Biochemist: What surface of the target does this nanobody cover?

Structural biologist: A patch of helices and neighbouring loops on CopZ, a copper chaperone from Polynucleobacter. The structures and binding outcomes here are all computed, not measured.

Biochemist: The target sequence is MKKMIFALALSAISVQAFATTTMSLTVNGLVCAFCAQGIEKRMKALPETAAVTVDLKKKLVLVQAKEGKTLNEKLIKEEIVDSGFEVVSASLIQKSIAEINK

The starting nanobody is EVQLVESGGGLVQPGGSLRLSCAASGRDFDKLYMGWFRQAPGKGRELVASISQSGRRTYYPDSVEGRFTISRDNAKRMVYLQMNSLRAEDTAVYYCAAVYISPSDSGIEYWGQGTQVTVSS

Modelled complex:
């Protein structure tokens, strides 16, 4: 019976449970620097937010969650739309903003 | 084409108030993301307020938050900046600015000629 294979598989699973989460949103209308400042401040005001980056060239908004917190995708999208922009897509990345940008 | 004309600048004592107006002409005012910038002598141009096309969201940097209020009247094609509790460091030329935002993404920026605000005793 293959008891040693079970022990190795269990230890590998536990190491992966605590990756940092960042939401990546593609946003149409991010065409000027002063447009980005409102989005950045509004995303930073959300209680789950640890960090925010707005990349005008890639038309991306990156919102990094605080440790142990879950980002509210619906609310984040609503704030961007209410700010006058369009959300094309949103996805979760198991990396910090610093790791995404390297 | 969009044209922006500011008015309402002047000389005011510290602690005083001024209301700046920006009249917009041209098309698609309801698609203009609007803002107020200022530029003091020897400094770069600084955003002091912005407002979304519908007026539902505004932004202020910490230096003016609680003292300045941006608003818009889309029927009159006007944007306003109410400036209260003015300080000497608010002395600058104030510019109305707009960005045309549409699904086709033009990104065209429009600027007024500026109006001088001087806060001095």
């Amino acid at each position: 019976m293959k008891k040693m294979i079970f022990a190795l598989a269990l230890s590998a699973i536990s190491v992966q449970a605590f990756a940092t989460t960042t939401m990546s949103l593609t946003v149409n209308g991010l065409v000027c620097a002063f447009c980005a400042q409102g989005i950045e401040k509004r995303m930073k005001a959300l209680p789950e937010t640890a960090a925010v980056t707005v990349d005008l060239k890639k038309k991306l908004v990156l919102v990094q969650a605080k440790e142990g917190k879950t980002l509210n995708e619906k609310l984040i999208k609503e704030e961007i739309v209410d700010s006058g922009f369009e959300v094309v897509s949103a996805s979760l990345i198991q990396k910090s903003i610093a790791e995404i940008n390297k | 084409e969009v044209q922006l004309v500011e008015s309402g600048g002047g000389l005011v004592q510290p602690g005083g108030s001024l209301r700046l107006s920006c009249a917009a002409s041209g098309r698609d005012f309801d698609k203009l993301y609007m803002g107020w910038f200022r530029q003091a002598p020897g400094k770069g141009r600084e955003l002091v307020a912005s407002i979304s096309q519908s007026g539902r969201r505004t932004y202020y940097p910490d230096s003016v938050e609680g003292r300045f209020t941006i608003s818009r009247d889309n029927a009159k094609r006007m944007v306003y900046l109410q400036m209260n509790s003015l300080r000497a460091e608010d002395t600058a030329v104030y510019y109305c600015a707009a960005v045309y935002i549409s699904p086709s993404d033009s990104g065209i920026e429009y600027w007024g000629q500026g109006t001088q605000v001087t806060v001095s005793s």

Numbering is sequential along each chain, and all mutations are in the nanobody. The first round is Y59S, in CDR2. The tyrosine lies against target Q37, G38 and K41 and hydrogen-bonds to Q37. How should it rank against the start, our initial reference?

Structural biologist: Below it in predicted binding. The variant finds no convincing pose, probably because serine cannot cover the helix as the ring does.

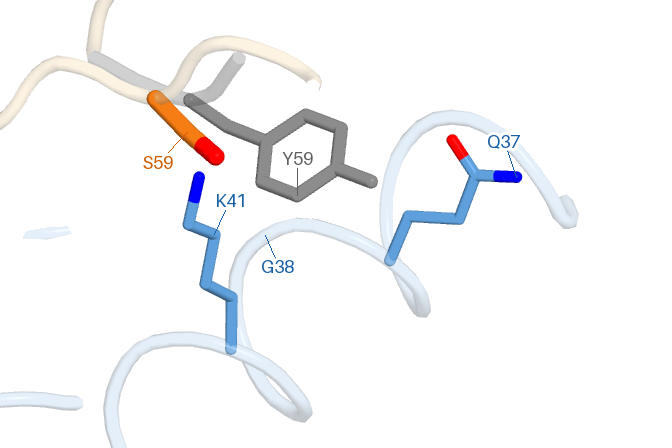
Y59S beside target Q37, G38 and K41, with the old side chain gray, the new one orange and target residues blue. Only one of the repeated predictions is pictured each time, with dashes for its possible hydrogen bonds; only those that persist from model to model count as bonds in the text.

Biochemist: Q53 in CDR2 rests on target G84 and hydrogen-bonds to its backbone. Does Q53R do anything to binding?

Structural biologist: Yes, it is predicted to weaken it greatly, and the placement becomes uncertain. Arginine may be too long for that close backbone contact.

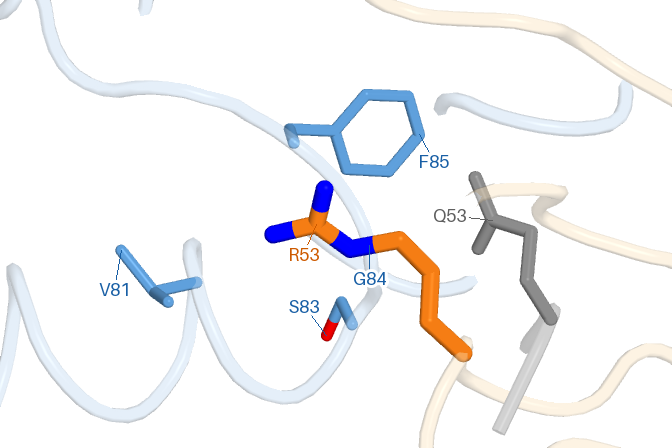
Q53R near target S83, G84 and F85.

Biochemist: Y33 in CDR1 contacts target F34, C35 and F85. In CDR3, V99 contacts target C32 and F34, and D105 pairs with target K59. Is Y33L+V99E+D105Y positive, negative or null for affinity?

Structural biologist: Strongly negative in the prediction, with no reliable pose. A charge against the nonpolar patch could be costly, but so could losing the ring or the salt bridge.

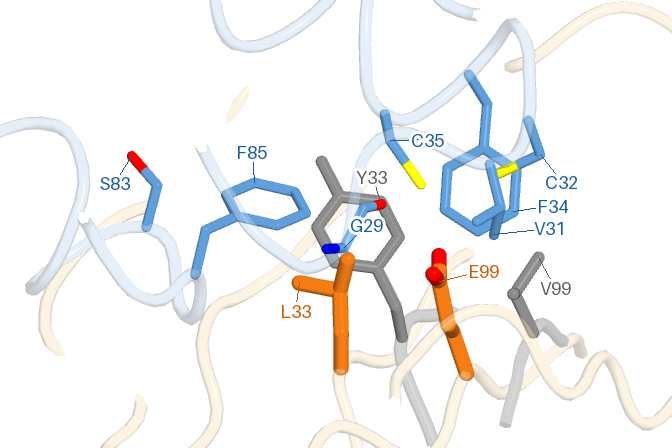
Y33L+V99E near target C32, F34, C35 and F85.

Biochemist: E109 in CDR3 only grazes target C32. Where should E109Y rank?

Structural biologist: Above the reference in predicted binding, so it carries forward. Tyrosine packs against target C32 and F34 and hydrogen-bonds to the A33 backbone. Nanobody I101 gains target G29, while Y59 loses its hydrogen bond. A ring likely suits this nonpolar spot better than a carboxylate.

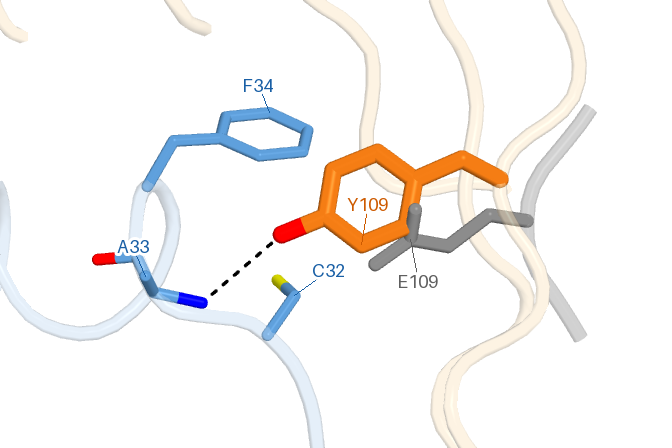
E109Y beside target C32, A33 and F34.

Biochemist: R56 in CDR2 forms a salt bridge with target D82. Does R56N matter?

Structural biologist: Yes, modelled binding weakens. The shorter, neutral asparagine scarcely reaches D82, so the lost charge pair is the likely cost.

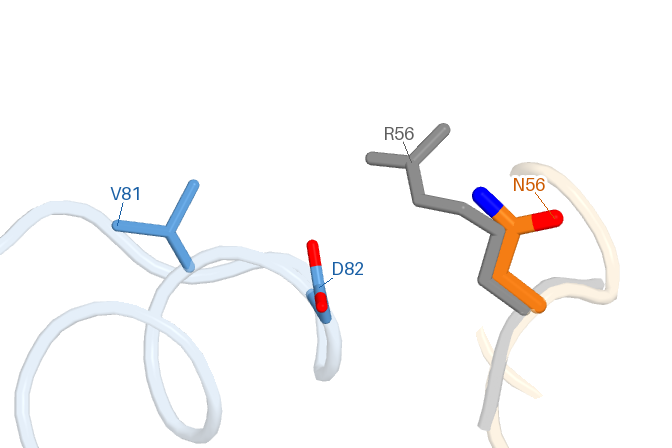
R56N near target V81 and D82.

Biochemist: Nanobody M34 in CDR1 brushes target F34, and V99 contacts target C32 and F34. R57 in CDR2 forms salt bridges with target E79 and D82 and lies against R42 and S83. How do you rate M34W+R57K+V99L?

Structural biologist: Very negative for expected affinity. No dependable pose emerges. The larger residues at 34 and 99 might crowd the interface, but this round cannot separate the mutations.

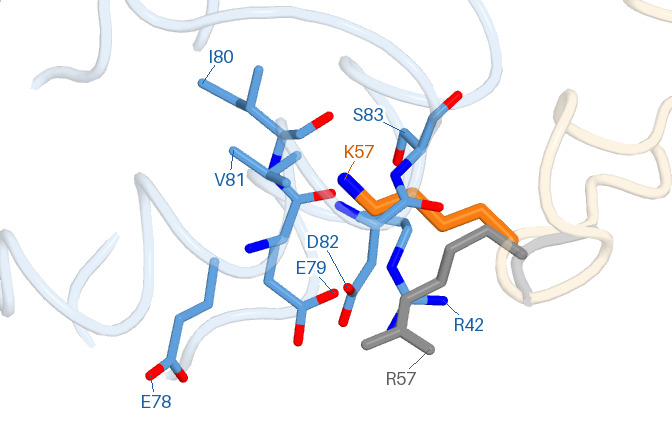
R57K laid onto the earlier design's pose, near target R42, E79, D82 and S83.

Biochemist: Now M34W+S106D+Y109W. M34 skims target F34, S106 in CDR3 has no lasting contact, and Y109 touches target C32, A33 and F34. How should it rank?

Structural biologist: Far below the reference, by prediction. W109 keeps the packing but loses the hydrogen bond, W34 makes no stable contact, and D106 grazes target V31. Those modest changes don't explain so large a drop.

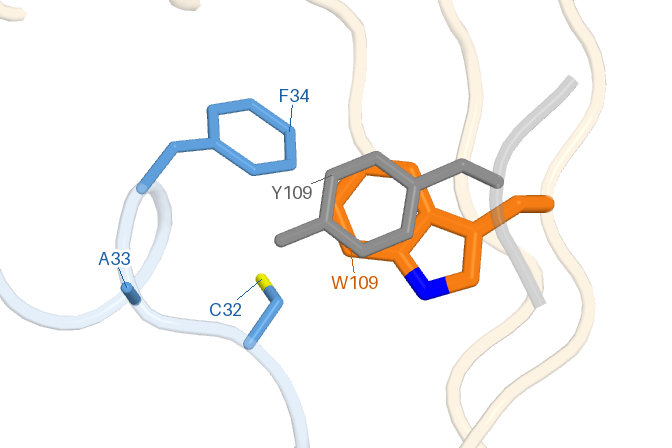
Y109W beside target C32, A33 and F34.

Biochemist: Does Y33F+P103S+I108Y change binding? Y33 sits on target F34, C35 and F85. In CDR3, P103 touches target N28, and I108 has no regular partner.

Structural biologist: Yes, predicted binding strengthens, making this the reference. Nanobody F33 keeps target F34 and C35 but not F85, while S103 and Y108 make no persistent contact. R56, V99 and I101 gain packing on target D82, C35 and V31 respectively, though Q53 and I101 lose some on G84 and F85. The loops may settle better, but no single mutation can take the credit.

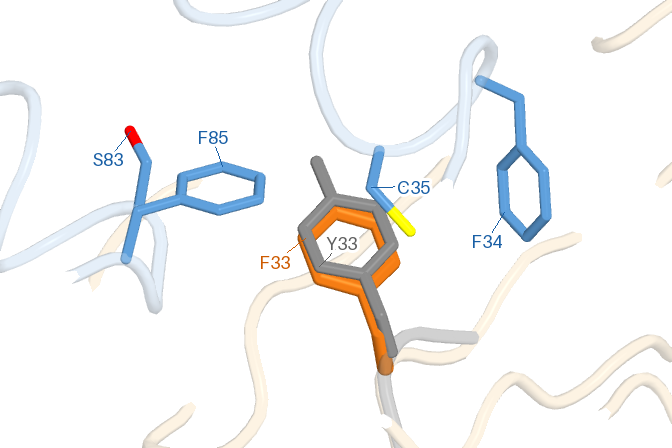
Y33F near target F34, C35 and F85.

Biochemist: Y109 now packs against target C32 and F34 without its hydrogen bond. Your rating for Y109K?

Structural biologist: Heavily negative for predicted affinity, with no settled pose. Like the original glutamate, lysine puts a charge where the target seems to prefer a ring.

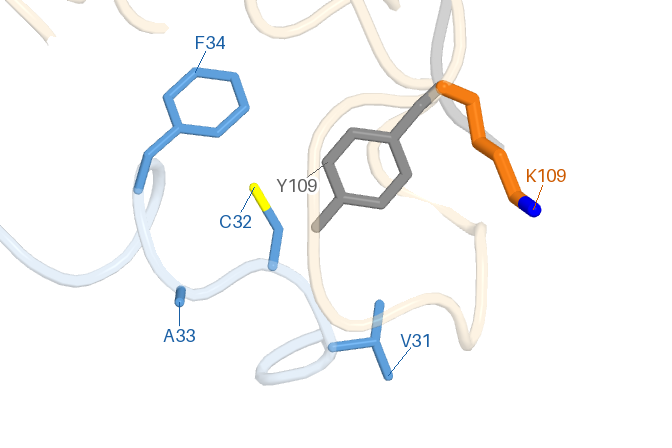
Y109K laid onto the earlier design's pose, near target C32, A33 and F34.

Biochemist: S50 in CDR2 sits against target F34. Where does S50V rank?

Structural biologist: Far below the reference in the modelling, and it cannot be placed reliably. Valine is more hydrophobic, but there may be no room for its branch.

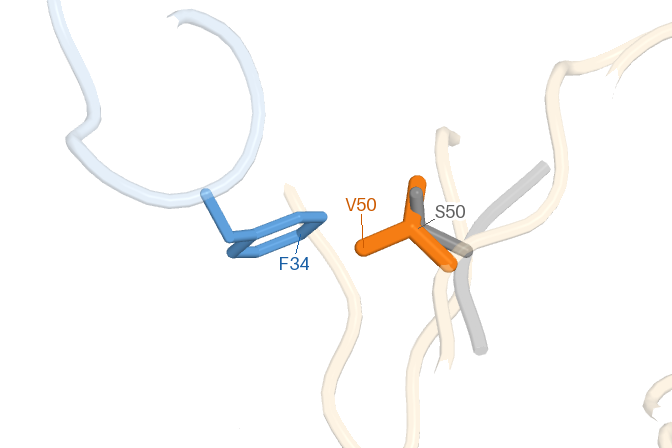
S50V beside target F34.

Biochemist: What does M34V+S50F+G107W do? S50 contacts target F34, M34 barely reaches it, and G107 in CDR3 brushes target V31.

Structural biologist: It sharply weakens predicted binding and leaves the pose unresolved. Crowding at 50 would fit the valine result, though either other mutation could contribute.

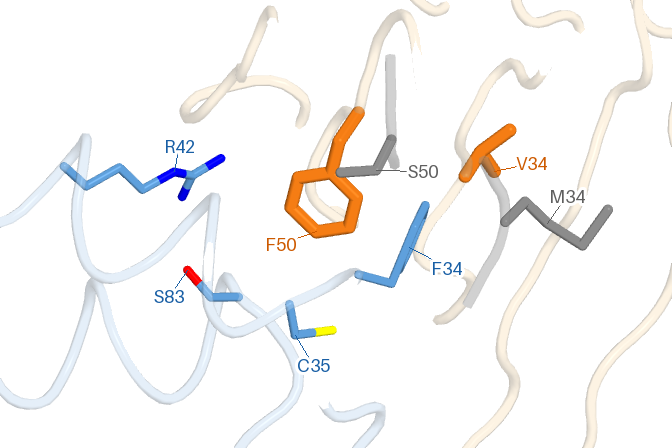
M34V+S50F near target F34, C35, R42 and S83.

Biochemist: S52 in CDR2 touches target S83 and now hydrogen-bonds to the D82 backbone. Positive, negative or null for S52R?

Structural biologist: Markedly negative, the prediction says, with no credible pose. Despite the acid nearby, arginine probably cannot fit where serine tucks against the backbone.

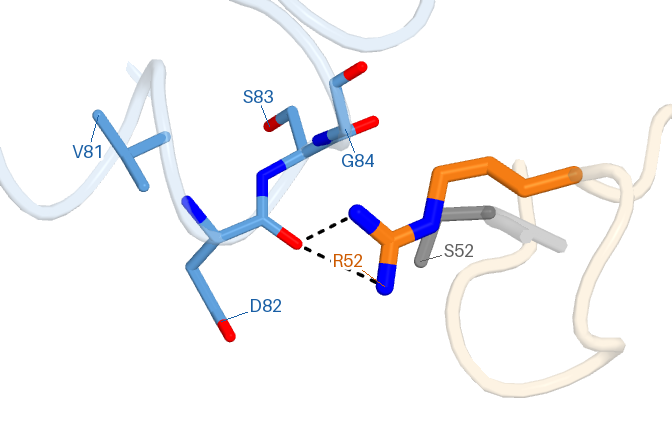
S52R near target D82, S83 and G84.

Biochemist: R57 pairs with target E79 and D82, close to the like charge of R42. How should R57K rank on its own?

Structural biologist: Below the reference in expected binding. Lysine keeps its packing and the E79 salt bridge but loses the one to D82, and CDR3 contacts shift. Arginine's broader charged group seems better at spanning both acids.

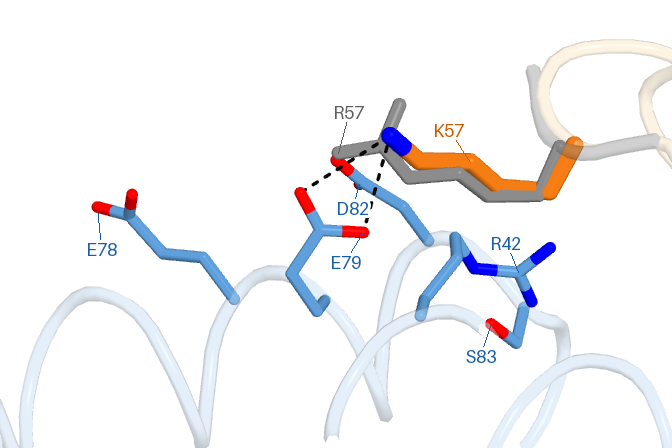
R57K near target R42, E79, D82 and S83.

Biochemist: In CDR2, S54 grazes target D82, and the T58 backbone hydrogen-bonds to target R42. V99 contacts target C32, F34 and C35. Does S54N+T58R+V99I have an effect?

Structural biologist: Yes, computed binding weakens. N54 and R58 keep the old contacts, but I99 loses target C35, which I101 picks up, and D105 loses its salt bridge to target K59. A displaced CDR3 is plausible, though its cause isn't isolated.

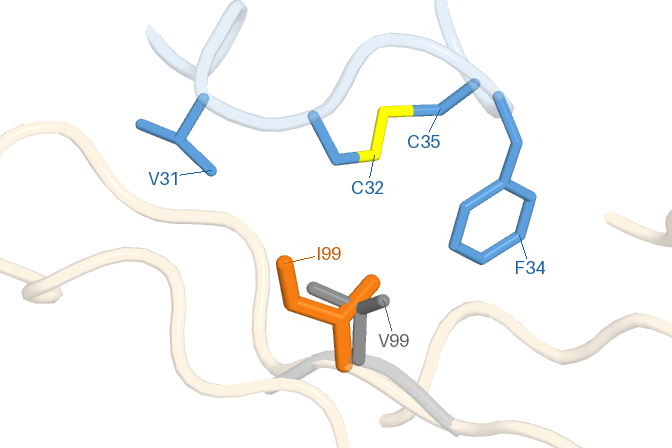
V99I near target C32, F34 and C35.

Biochemist: Back to R57, between target E79, D82 and R42. How do you rate R57L?

Structural biologist: Negative for predicted affinity. Leucine rests on target G38 and S83 without salt bridges, and nanobody S52 and T58 lose their hydrogen bonds. Removing the repulsion from R42 apparently doesn't repay those losses.

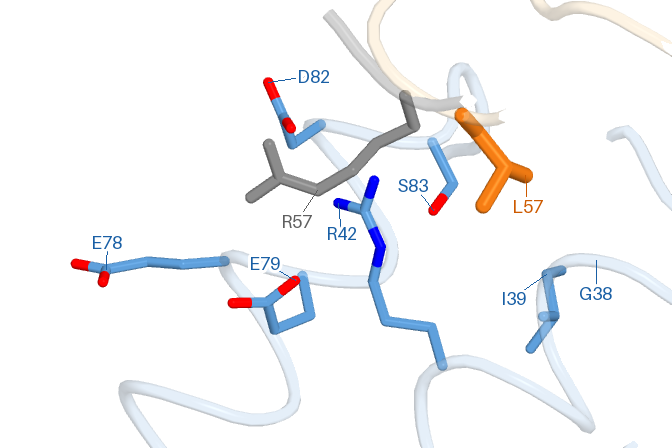
R57L near target G38, R42, E79, D82 and S83.

Biochemist: In CDR3, Y100 and S102 have no consistent target contact, and S106 just brushes target V31. Where should Y100I+S102G+S106D rank?

Structural biologist: Above the reference in predicted binding, and it takes over. None of the new residues holds a contact. Nanobody F33 and I101 regain target F85, and Q53 regains packing on G84, while CDR3 contacts with target G29, V31 and C35 fade. The benefit may come indirectly, through loop shape.

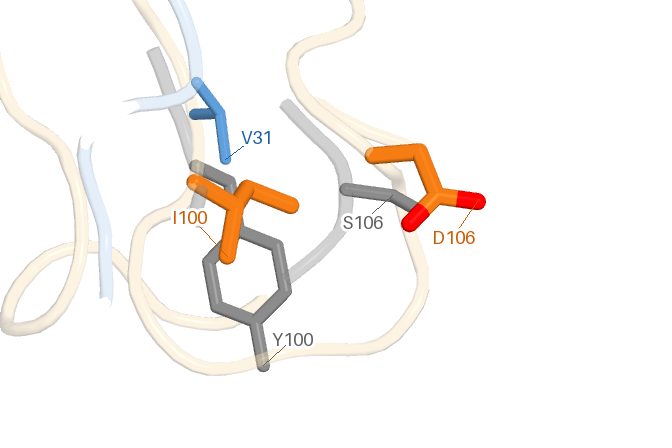
Y100I+S106D with target V31.

Biochemist: D106 has no stable partner, G107 skims target V31, and Y109 packs against target C32 and F34. Does D106H+G107Q+Y109F alter binding?

Structural biologist: Yes, it is expected to weaken it severely. H106 stays out of contact and Q107 packs against target V31, but F109 and V99 both lose target C32. Losing the glycine's flexibility or the tyrosine's hydroxyl could be responsible.

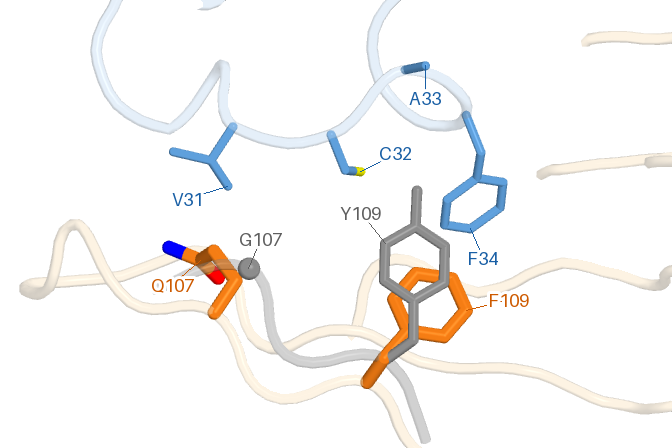
G107Q+Y109F near target V31, C32, A33 and F34.

Biochemist: Which design is best overall?

Structural biologist: The one carrying Y33F+Y100I+S102G+P103S+S106D+I108Y+E109Y. Its predicted binding is far better than the start's, and its modelled interface is confident.

Its sequence is EVQLVESGGGLVQPGGSLRLSCAASGRDFDKLFMGWFRQAPGKGRELVASISQSGRRTYYPDSVEGRFTISRDNAKRMVYLQMNSLRAEDTAVYYCAAVIIGSSDDGYYYWGQGTQVTVSS

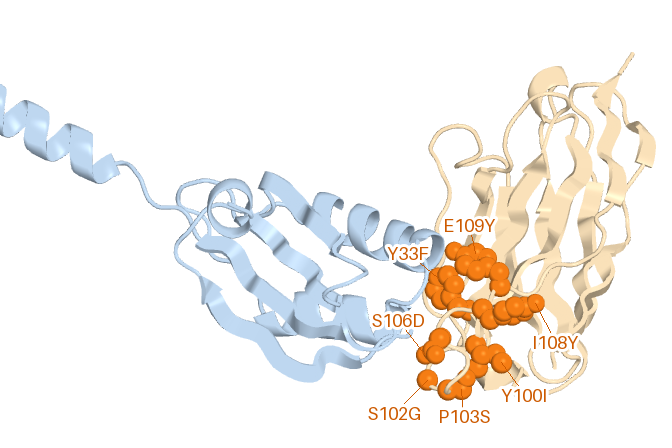
The final complex, with the target pale blue, the nanobody pale orange and side chains that differ from the start as orange spheres.

Biochemist: So what does this target want from a binder?

Structural biologist: The predictions favor a snug, uncharged pocket around target F34, lined by nanobody F33, F37, L47, S50, V99 and Y109, with I101 against target F85. Tyrosine at 109 is the best-supported gain.

Along the target's D82 to G84 stretch, they favor small S52 and glutamine at 53 for backbone hydrogen bonds, with arginines at 56 and 57 facing the acids D82 and E79. Y59 should cover target Q37, G38 and K41. Nanobody D62 and E65 also pair with that lysine, though neither is varied here.

Avoid extra bulk at 50 and 52, arginine at 53, charge at 109, and shorter side chains at 56, 57 and 59. Replacements at nanobody 34, 99 and 107 appear only in losing combinations, so the case against them is less certain.